# Minibinder variants against COP9 signalosome complex subunit 8

The target is COP9 signalosome complex subunit 8 from Mollusca.

Target sequence: MAAVAVPDFQQLSLELEKQELENGNSPCTATQYSQLLALYLLQNDLCNAKFLWKRIPQTVRQGCPELNNIWAVGQKMWLKDYTGTYEALQKEWSDDVKGIMTAVQDSVRERALRLVRLAYSSIGADDFATFVGMPADKAIQAAQGEGWDVDLHNRIIIPKKLESPVATTIMSDQHLSVLTDYVTFMEN

Starting binder: GAEKFKSYFSPRTLNQVKRFLRHFKNQGIKFEDLDIDSDEDPDDLDSDNPLHDFFFYLYDFASAEHGVSLEEFEGDFKDFFEDFMENN

The two are predicted to dock like this:
């Protein structure tokens, strides 16, 4: 995942949306649909992901196994099935979507970390491992790397409390309603 | 009316509406296919009524942001839907 890809991903999603509208009744390519679907997952915009999936022609869906694999990730995300989400993400992705799908995995993991920090005063290592998609021993190491206290005897992780309720990740996760208005303004 | 419908949404959201309405037109879906009284859950991934699901997705936003009633929103959506189908 390249740092160059993050600003490009938001711009790419806007361009793909514009291209779909400009195509009129003609379908987009399988690559365009795959990239846009993956970008909606990156944005955690599961409603637009579902609506995109339902408007993609069956011939395109039937002809592109990768597109179906991307939607399988979206289905698991919709169900909040963390184990299933990480399993679905374990694919050999084509160059067209590999960068986006790597970013999706990172975003799911980062969102899970934030939710654990906000929702738990303590959490068992096995439950935490499920949320972050790692074996329990690696999840414990990840928590230690985040500066969280770990009771190794009882295998309990104690998330480090946030000093401020305002964080960059929170702004990013809340971005869809605010950014939709901002992006719409920029498109005019 | 159709202009009131536009007032509920950003231009980006209106473009998403147009994309989905074009899809509905290509599928031969008509406004009369909307069944507001359906017991389908719009949040159900397995729903096979995308017009119903899309309608309630839009209504949830419009209701939360503008306080519009379901009856008023349905009328405004109908006017926009039919205007779109006639002109596109």
């Amino acid at each position: 995942m390249a740092a160059v890809a993050v600003p490009d991903f938001q711009q790419l999603s806007l361009e793909l949306e514009k291209q779909e509208l400009e195509n009129g009744n003609s379908p987009c390519t399988a690559t365009q649909y795959s990239q846009l679907l993956a970008l909606y997952l990156l944005q955690n915009d599961l409603c637009n992901a579902k609506f995109l999936w339902k408007r993609i022609p069956q011939t395109v869906r039937q002809g592109c196994p990768e597109l179906n694999n991307i939607w399988a990730v979206g289905q698991k995300m919709w169900l909040k099935d963390y184990t299933g989400t990480y399993e679905a993400l374990q694919k050999e992705w084509s160059d067209d979507v590999k960068g986006i799908m790597t970013a999706v995995q990172d975003s799911v993991r980062e969102r899970a970390l934030r939710l654990v920090r906000l929702a738990y005063s303590s959490i068992g290592a096995d439950d935490f491992a499920t949320f972050v998609g790692m074996p329990a021993d690696k999840a414990i190491q990840a928590a230690q790397g985040e500066g969280w206290d770990v009771d190794l005897h009882n295998r309990i992780i104690i998330p480090k409390k946030l000093e401020s309720p305002v964080a960059t990740t929170i702004m990013s996760d809340q971005h869809l309603s605010v950014l939709t208005d901002y992006v719409t303004f920029m498109e005019n | 009316g159709a202009e009131k419908f536009k007032s509920y949404f950003s231009p980006r959201t209106l473009n998403q509406v147009k994309r989905f309405l074009r899809h509905f037109k290509n599928q031969g879906i008509k406004f009369e296919d909307l069944d507001i009284d359906s017991d389908e859950d719009p949040d159900d991934l397995d729903s096979d009524n995308p017009l119903h699901d899309f309608f309630f997705y839009l209504y949830d936003f419009a209701s939360a942001e503008h306080g519009v009633s379901l009856e008023e929103f349905e009328g405004d959506f109908k006017d926009f839907f039919e205007d779109f189908m006639e002109n596109n």

All structures and outcomes here are computed predictions, and none has been confirmed by experiment.

## The binder's loop and flanking helices

Round 1 makes the swap P42D in a binder loop. The starting binder, which serves as the working design, has no reliable placement on the target, so no partners can be assigned to the proline. The variant comes out behind in the prediction. Its placement is also uncertain, leaving no contacts to explain the result.

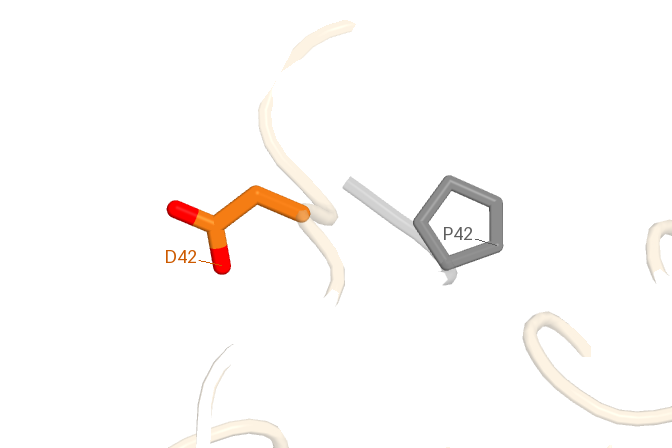
P42D, with the old binder overlaid on the new pose, the old side chain gray and the new one orange; target residues, blue in close-ups, are too distant to appear. These views use one predicted model apiece and draw its polar contacts as dashes; the description keeps to bonds found in a majority of the models.

Round 2 tries R12Y in binder helix 2, where the arginine has no defined partners. Predicted affinity falls. Trading a positive charge for an aromatic ring leaves the binding mode unresolved.

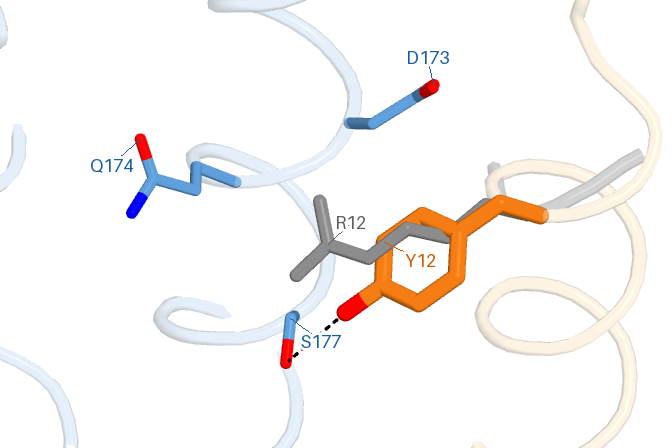
R12Y, with the old binder overlaid on the new pose, and target D173, Q174 and S177.

In round 3, L45Y enlarges a binder loop leucine whose contacts are likewise unknown. The modelled interaction gets weaker, and the tyrosine cannot be placed well enough to say why.

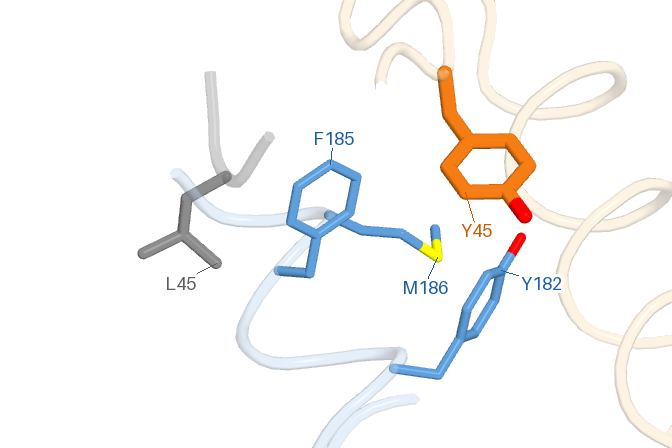
L45Y, with the old binder overlaid on the new pose, and target Y182, F185 and M186.

Round 4 brings R19K to binder helix 2, keeping the charge of an arginine with no established contacts. The predicted effect is negative. With the shorter lysine, the complex stays ill defined.

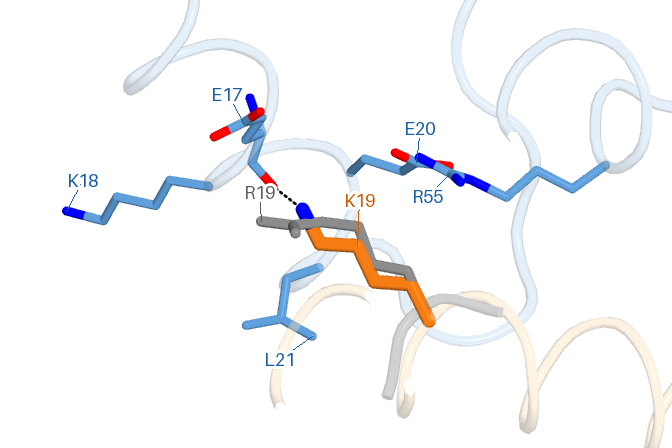
R19K with target E17, K18, E20, L21 and R55.

Next door, round 5 uses K18N to replace a binder lysine, also without assigned partners, with a small neutral amide. This is predicted to impair binding, and no dependable pose emerges to suggest a cause.

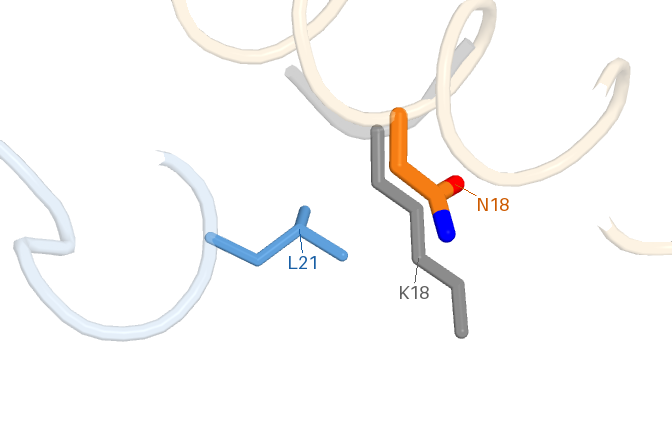
K18N with target L21.

Round 6 tests D53L in binder helix 3, putting a hydrophobic side chain in place of an acid whose partners are unresolved. Predicted affinity drops. Where the leucine would meet the target is unclear.

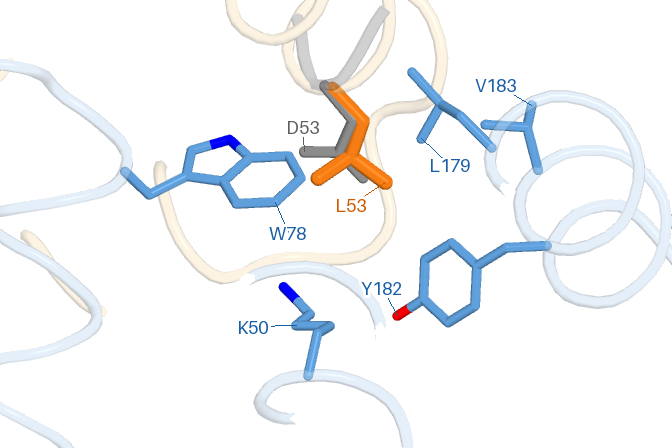
D53L, with the old binder overlaid on the new pose, and target K50, W78, L179, Y182 and V183.

In round 7, S47Q lengthens a polar binder loop residue that has no trustworthy contacts. It comes out behind in the prediction, again without a settled pose. The starting binder is still the working design.

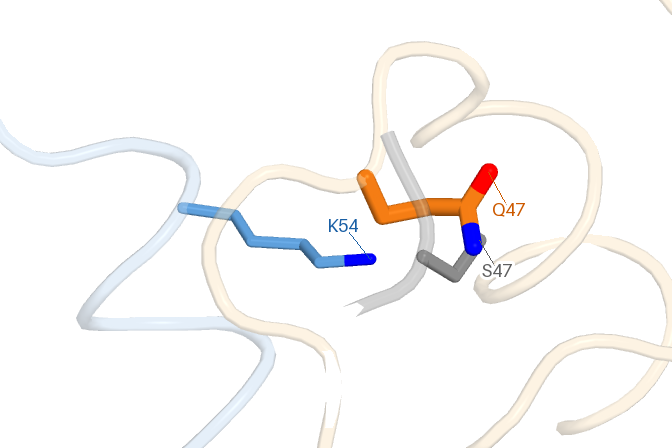
S47Q with target K54.

## Along binder helix 2

Round 8 reverses a charge with R12E, at an arginine still lacking defined partners. The modelled interaction weakens. Placement remains too doubtful to blame any particular repulsion.

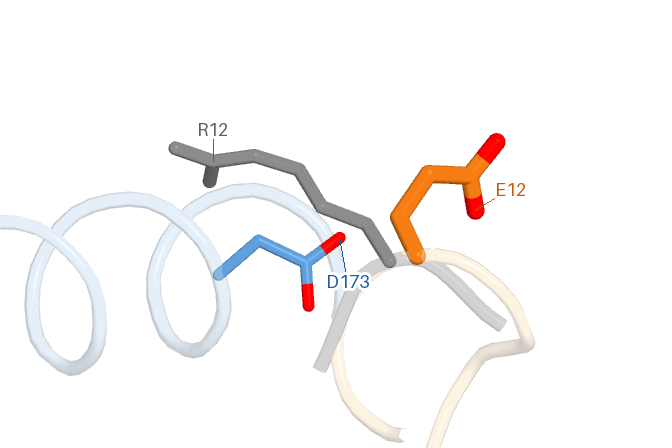
R12E, with the old binder overlaid on the new pose, and target D173.

Round 9 tries R19I, exchanging another arginine without defined partners for a branched hydrophobic residue. Predicted affinity rises sharply, and the swap enters the working design. The binder now takes a well-defined position, with I19 against target E20, L21 and R55. Isoleucine probably suits the nonpolar surface formed by L21 and the carbon stems of its charged neighbours. Arginine and the lysine of round 4 would both bring a positive charge close to target R55.

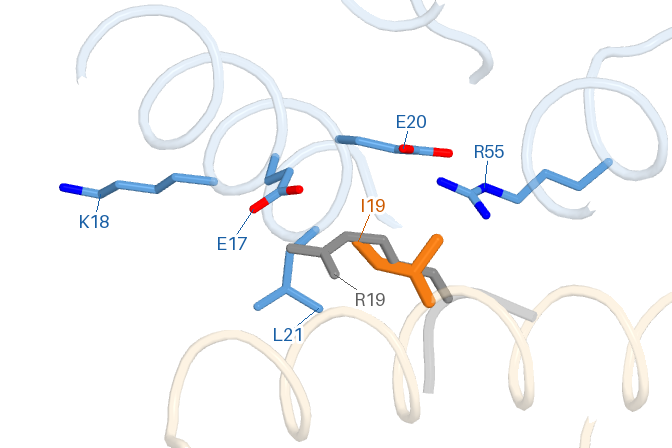
R19I with target E17, K18, E20, L21 and R55.

In round 10, Q16T shortens a binder glutamine that lies against target E17 and hydrogen bonds to target Y40. The predicted effect is strongly negative, so Q16 stays. Threonine only grazes target N48, and binder R12 loses its packing against target E17 and its salt bridge to target D45. The site seems to need glutamine's reach, and threonine's branching near the backbone may also unsettle the helix.

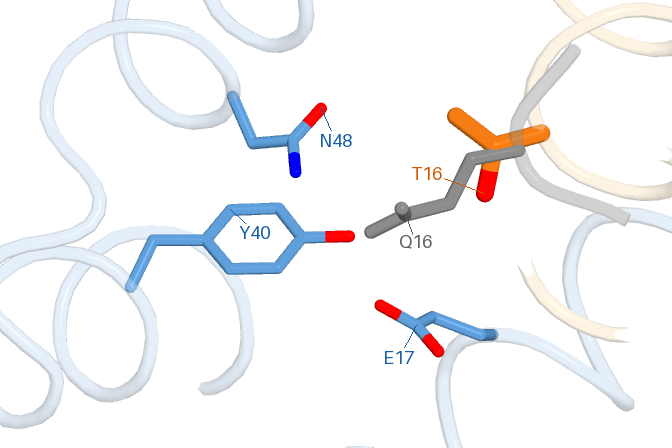
Q16T with target E17, Y40 and N48.

## Around target K50 and W78

Round 11 makes D53F in binder helix 3, where the aspartate now forms a salt bridge with target K50. The variant comes out far behind in the prediction and is dropped. The binder can no longer be placed reliably. Since leucine also fared poorly, a bulkier hydrophobic group may be hard to accommodate beside this lysine.

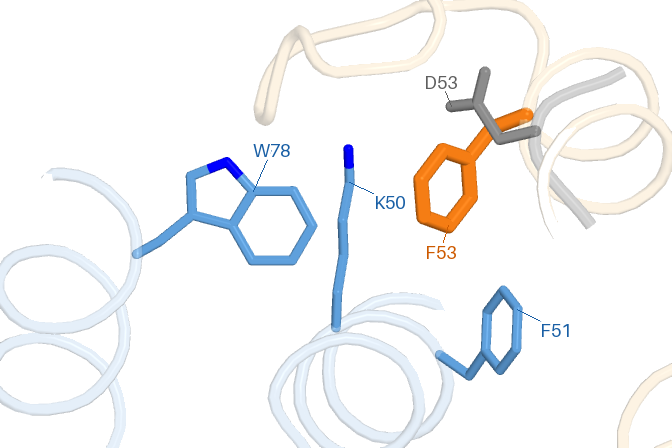
D53F with target K50, F51 and W78.

Round 12 introduces D43Y in the binder loop, at a residue that hydrogen bonds to target W78 through its backbone. The modelled interaction gets stronger, and the swap joins R19I in the working design. Tyrosine keeps the backbone bond and also rests against target C47.

Nearby, the backbone of binder D44 gains a hydrogen bond to target K50, and binder L45 trades packing against K50 for target L79. Binder R12 loses its salt bridge to target D45. The likely benefit is that the ring covers nonpolar surface that aspartate could not, helping to seat the loop.

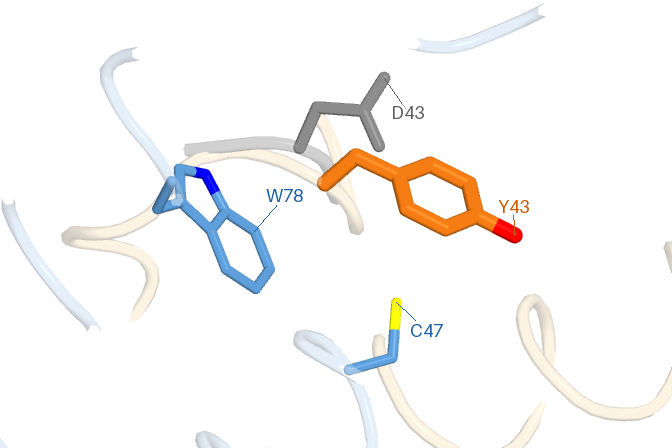
D43Y with target C47 and W78.

## The helix 2 face, between target S13 and R55

In round 13, F20Q replaces a binder phenylalanine that leans on target F51 and R55. The swap is predicted to improve binding and is carried forward. Glutamine still touches F51 and now hydrogen bonds to R55, which suggests that an amide suits this partly polar site better than a ring.

Other contacts shift too. Binder R12 gains a hydrogen bond to target S13, binder I19 reaches target E17, and the backbone of binder L45 bonds to target K50. Binder Q16 loses its bond to target Y40, and binder D53 its salt bridge to K50. Those two links thus look dispensable here, and may not fully explain rounds 10 and 11.

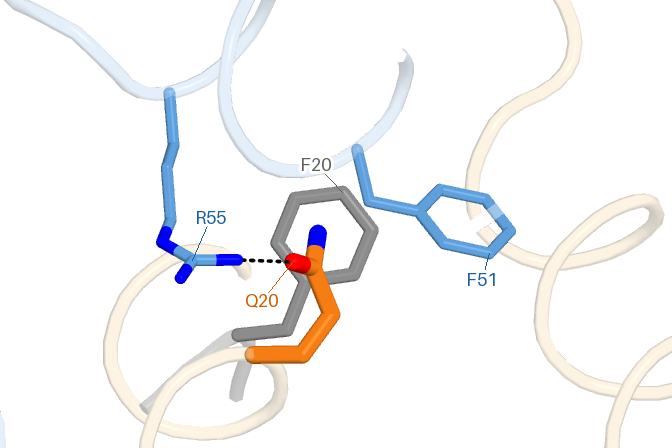
F20Q with target F51 and R55.

Round 14 tests R12N. The binder arginine now hydrogen bonds to target S13 and Q43, lies along L14 and E17, and forms a salt bridge with E17. Predicted affinity is about unchanged, and R12 is kept. Asparagine touches only target L14, while binder Y57 loses its contacts with target N48. The contacts do not explain why these losses cost so little.

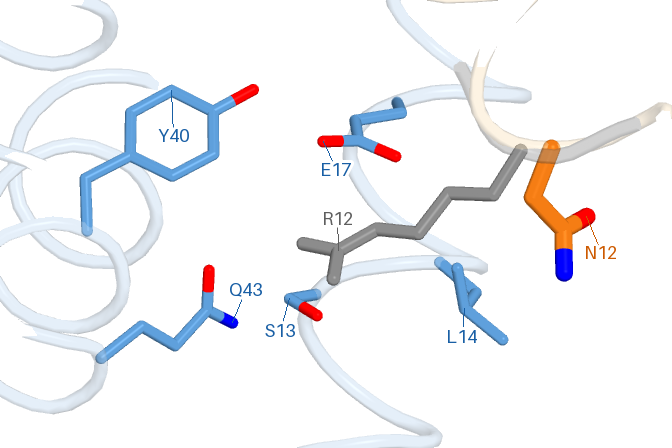
R12N with target S13, L14, E17, Y40 and Q43.

Round 15 applies H23Y to a binder histidine resting against target R55. The variant comes out roughly level in the prediction and is not adopted. Tyrosine preserves that contact and adds a hydrogen bond to the backbone of target K54, but binder D53 loses touch with target F51. The gain and loss may cancel.

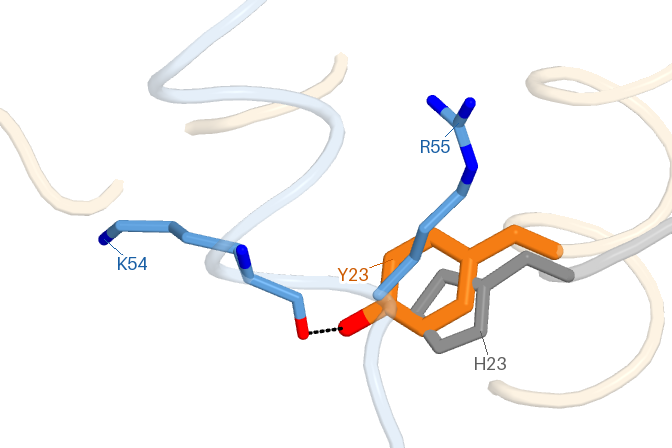
H23Y with target K54 and R55.

## The target helix from C47 to K54

In round 16, D48Q neutralizes a binder loop aspartate that forms a salt bridge with target K54. The predicted effect is about neutral, so D48 remains. Glutamine finds no lasting partner, and the backbone of binder S47 loses its bond to target K50. Binder D53 regains its salt bridge to K50, perhaps compensating.

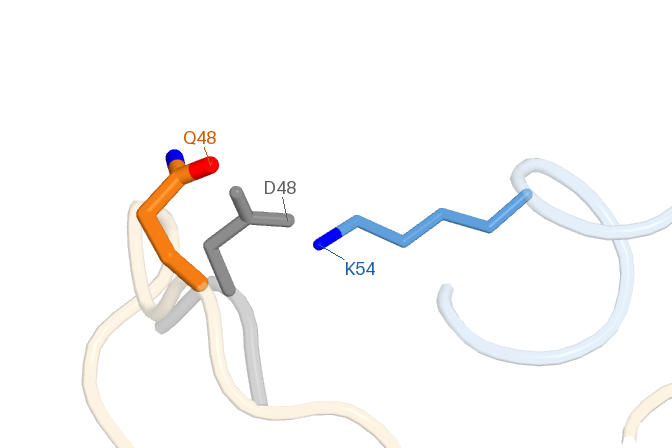
D48Q with target K54.

Round 17 makes Y57E in binder helix 3. The tyrosine hydrogen bonds to target D45 and N48 and lies across C47, N48 and F51. Predicted affinity falls, and the working design keeps Y57. Glutamate touches only target C47, probably because it cannot cover the same surface and brings negative charge near target D45.

The loop contacts also rearrange. Target K50 loses backbone hydrogen bonds from binder D44 and L45 but gains one from P42, along with packing from L45 and a salt bridge from D53. Binder L45 no longer reaches target L79.

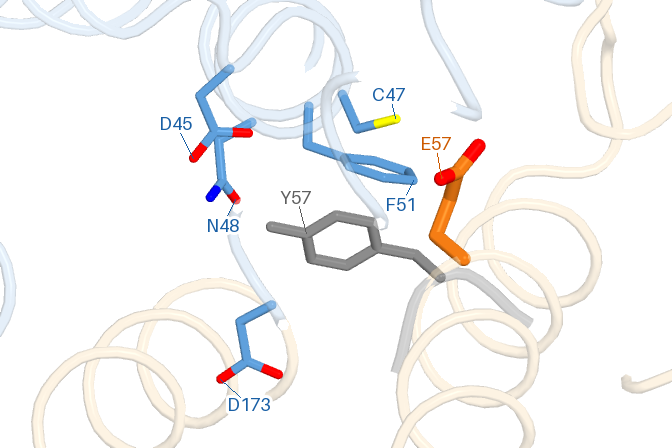
Y57E with target D45, C47, N48, F51 and D173.

Round 18 tries F54L, also in binder helix 3, where the phenylalanine sits against target F51. The modelled interaction is about as strong as before, and F54 stays. Leucine also meets F51, so a nonpolar contact may be enough without a ring. Binder D53 regains its salt bridge to target K50, while binder S47, D48 and Y57 lose polar links to target K50, K54 and D45, respectively.

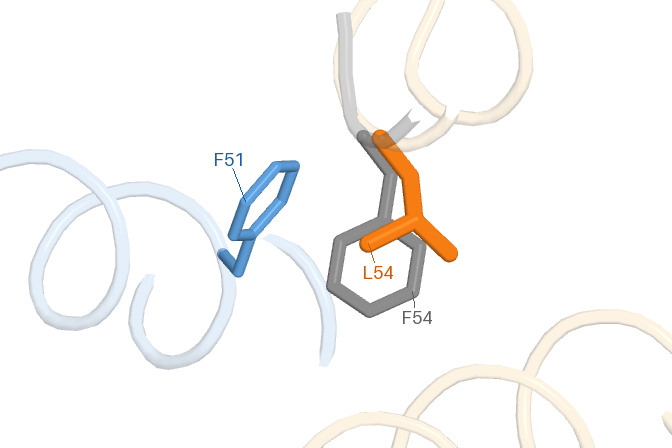
F54L with target F51.

## The whole interface

The best design overall carries R19I/F20Q/D43Y. It comes out far ahead of the starting binder in the prediction, with a confidently modelled interface.

Final binder: GAEKFKSYFSPRTLNQVKIQLRHFKNQGIKFEDLDIDSDEDPYDLDSDNPLHDFFFYLYDFASAEHGVSLEEFEGDFKDFFEDFMENN

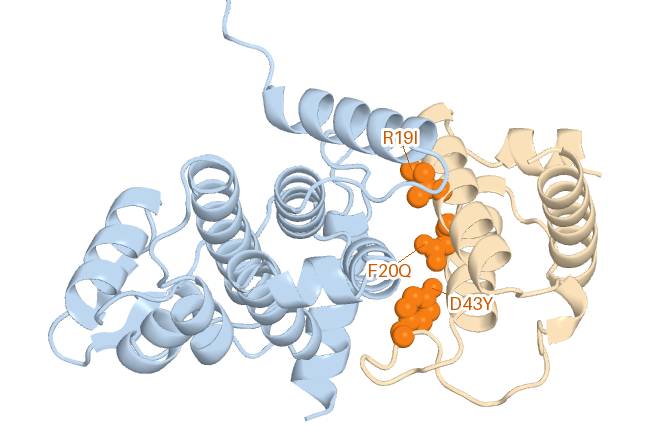
The final complex, with the target pale blue, the binder pale orange and the side chains that differ from the start as orange spheres.

On binder helix 2, the predictions favor a hydrophobic side chain such as isoleucine at position 19, against target L21. They also favor glutamine at 16, reaching target E17 and N48, and at 20, where it touches target F51 and bonds to R55.

In the binder loop, they favor tyrosine at 43 against target C47. Leucine at 45 lies among target W71, Q75, W78 and L79, while the loop backbone bonds to target K50, K54 and W78. On binder helix 3, they favor aspartate at 53 and tyrosine at 57, the latter spanning target C47, N48 and F51.

The binder swaps R12N, H23Y, D48Q and F54L are each tolerated singly, with no clear predicted gain. The main choices the predictions weigh against are a positive charge at binder position 19, a short branched residue at 16, a bulky hydrophobic group at 53 and an acid at 57.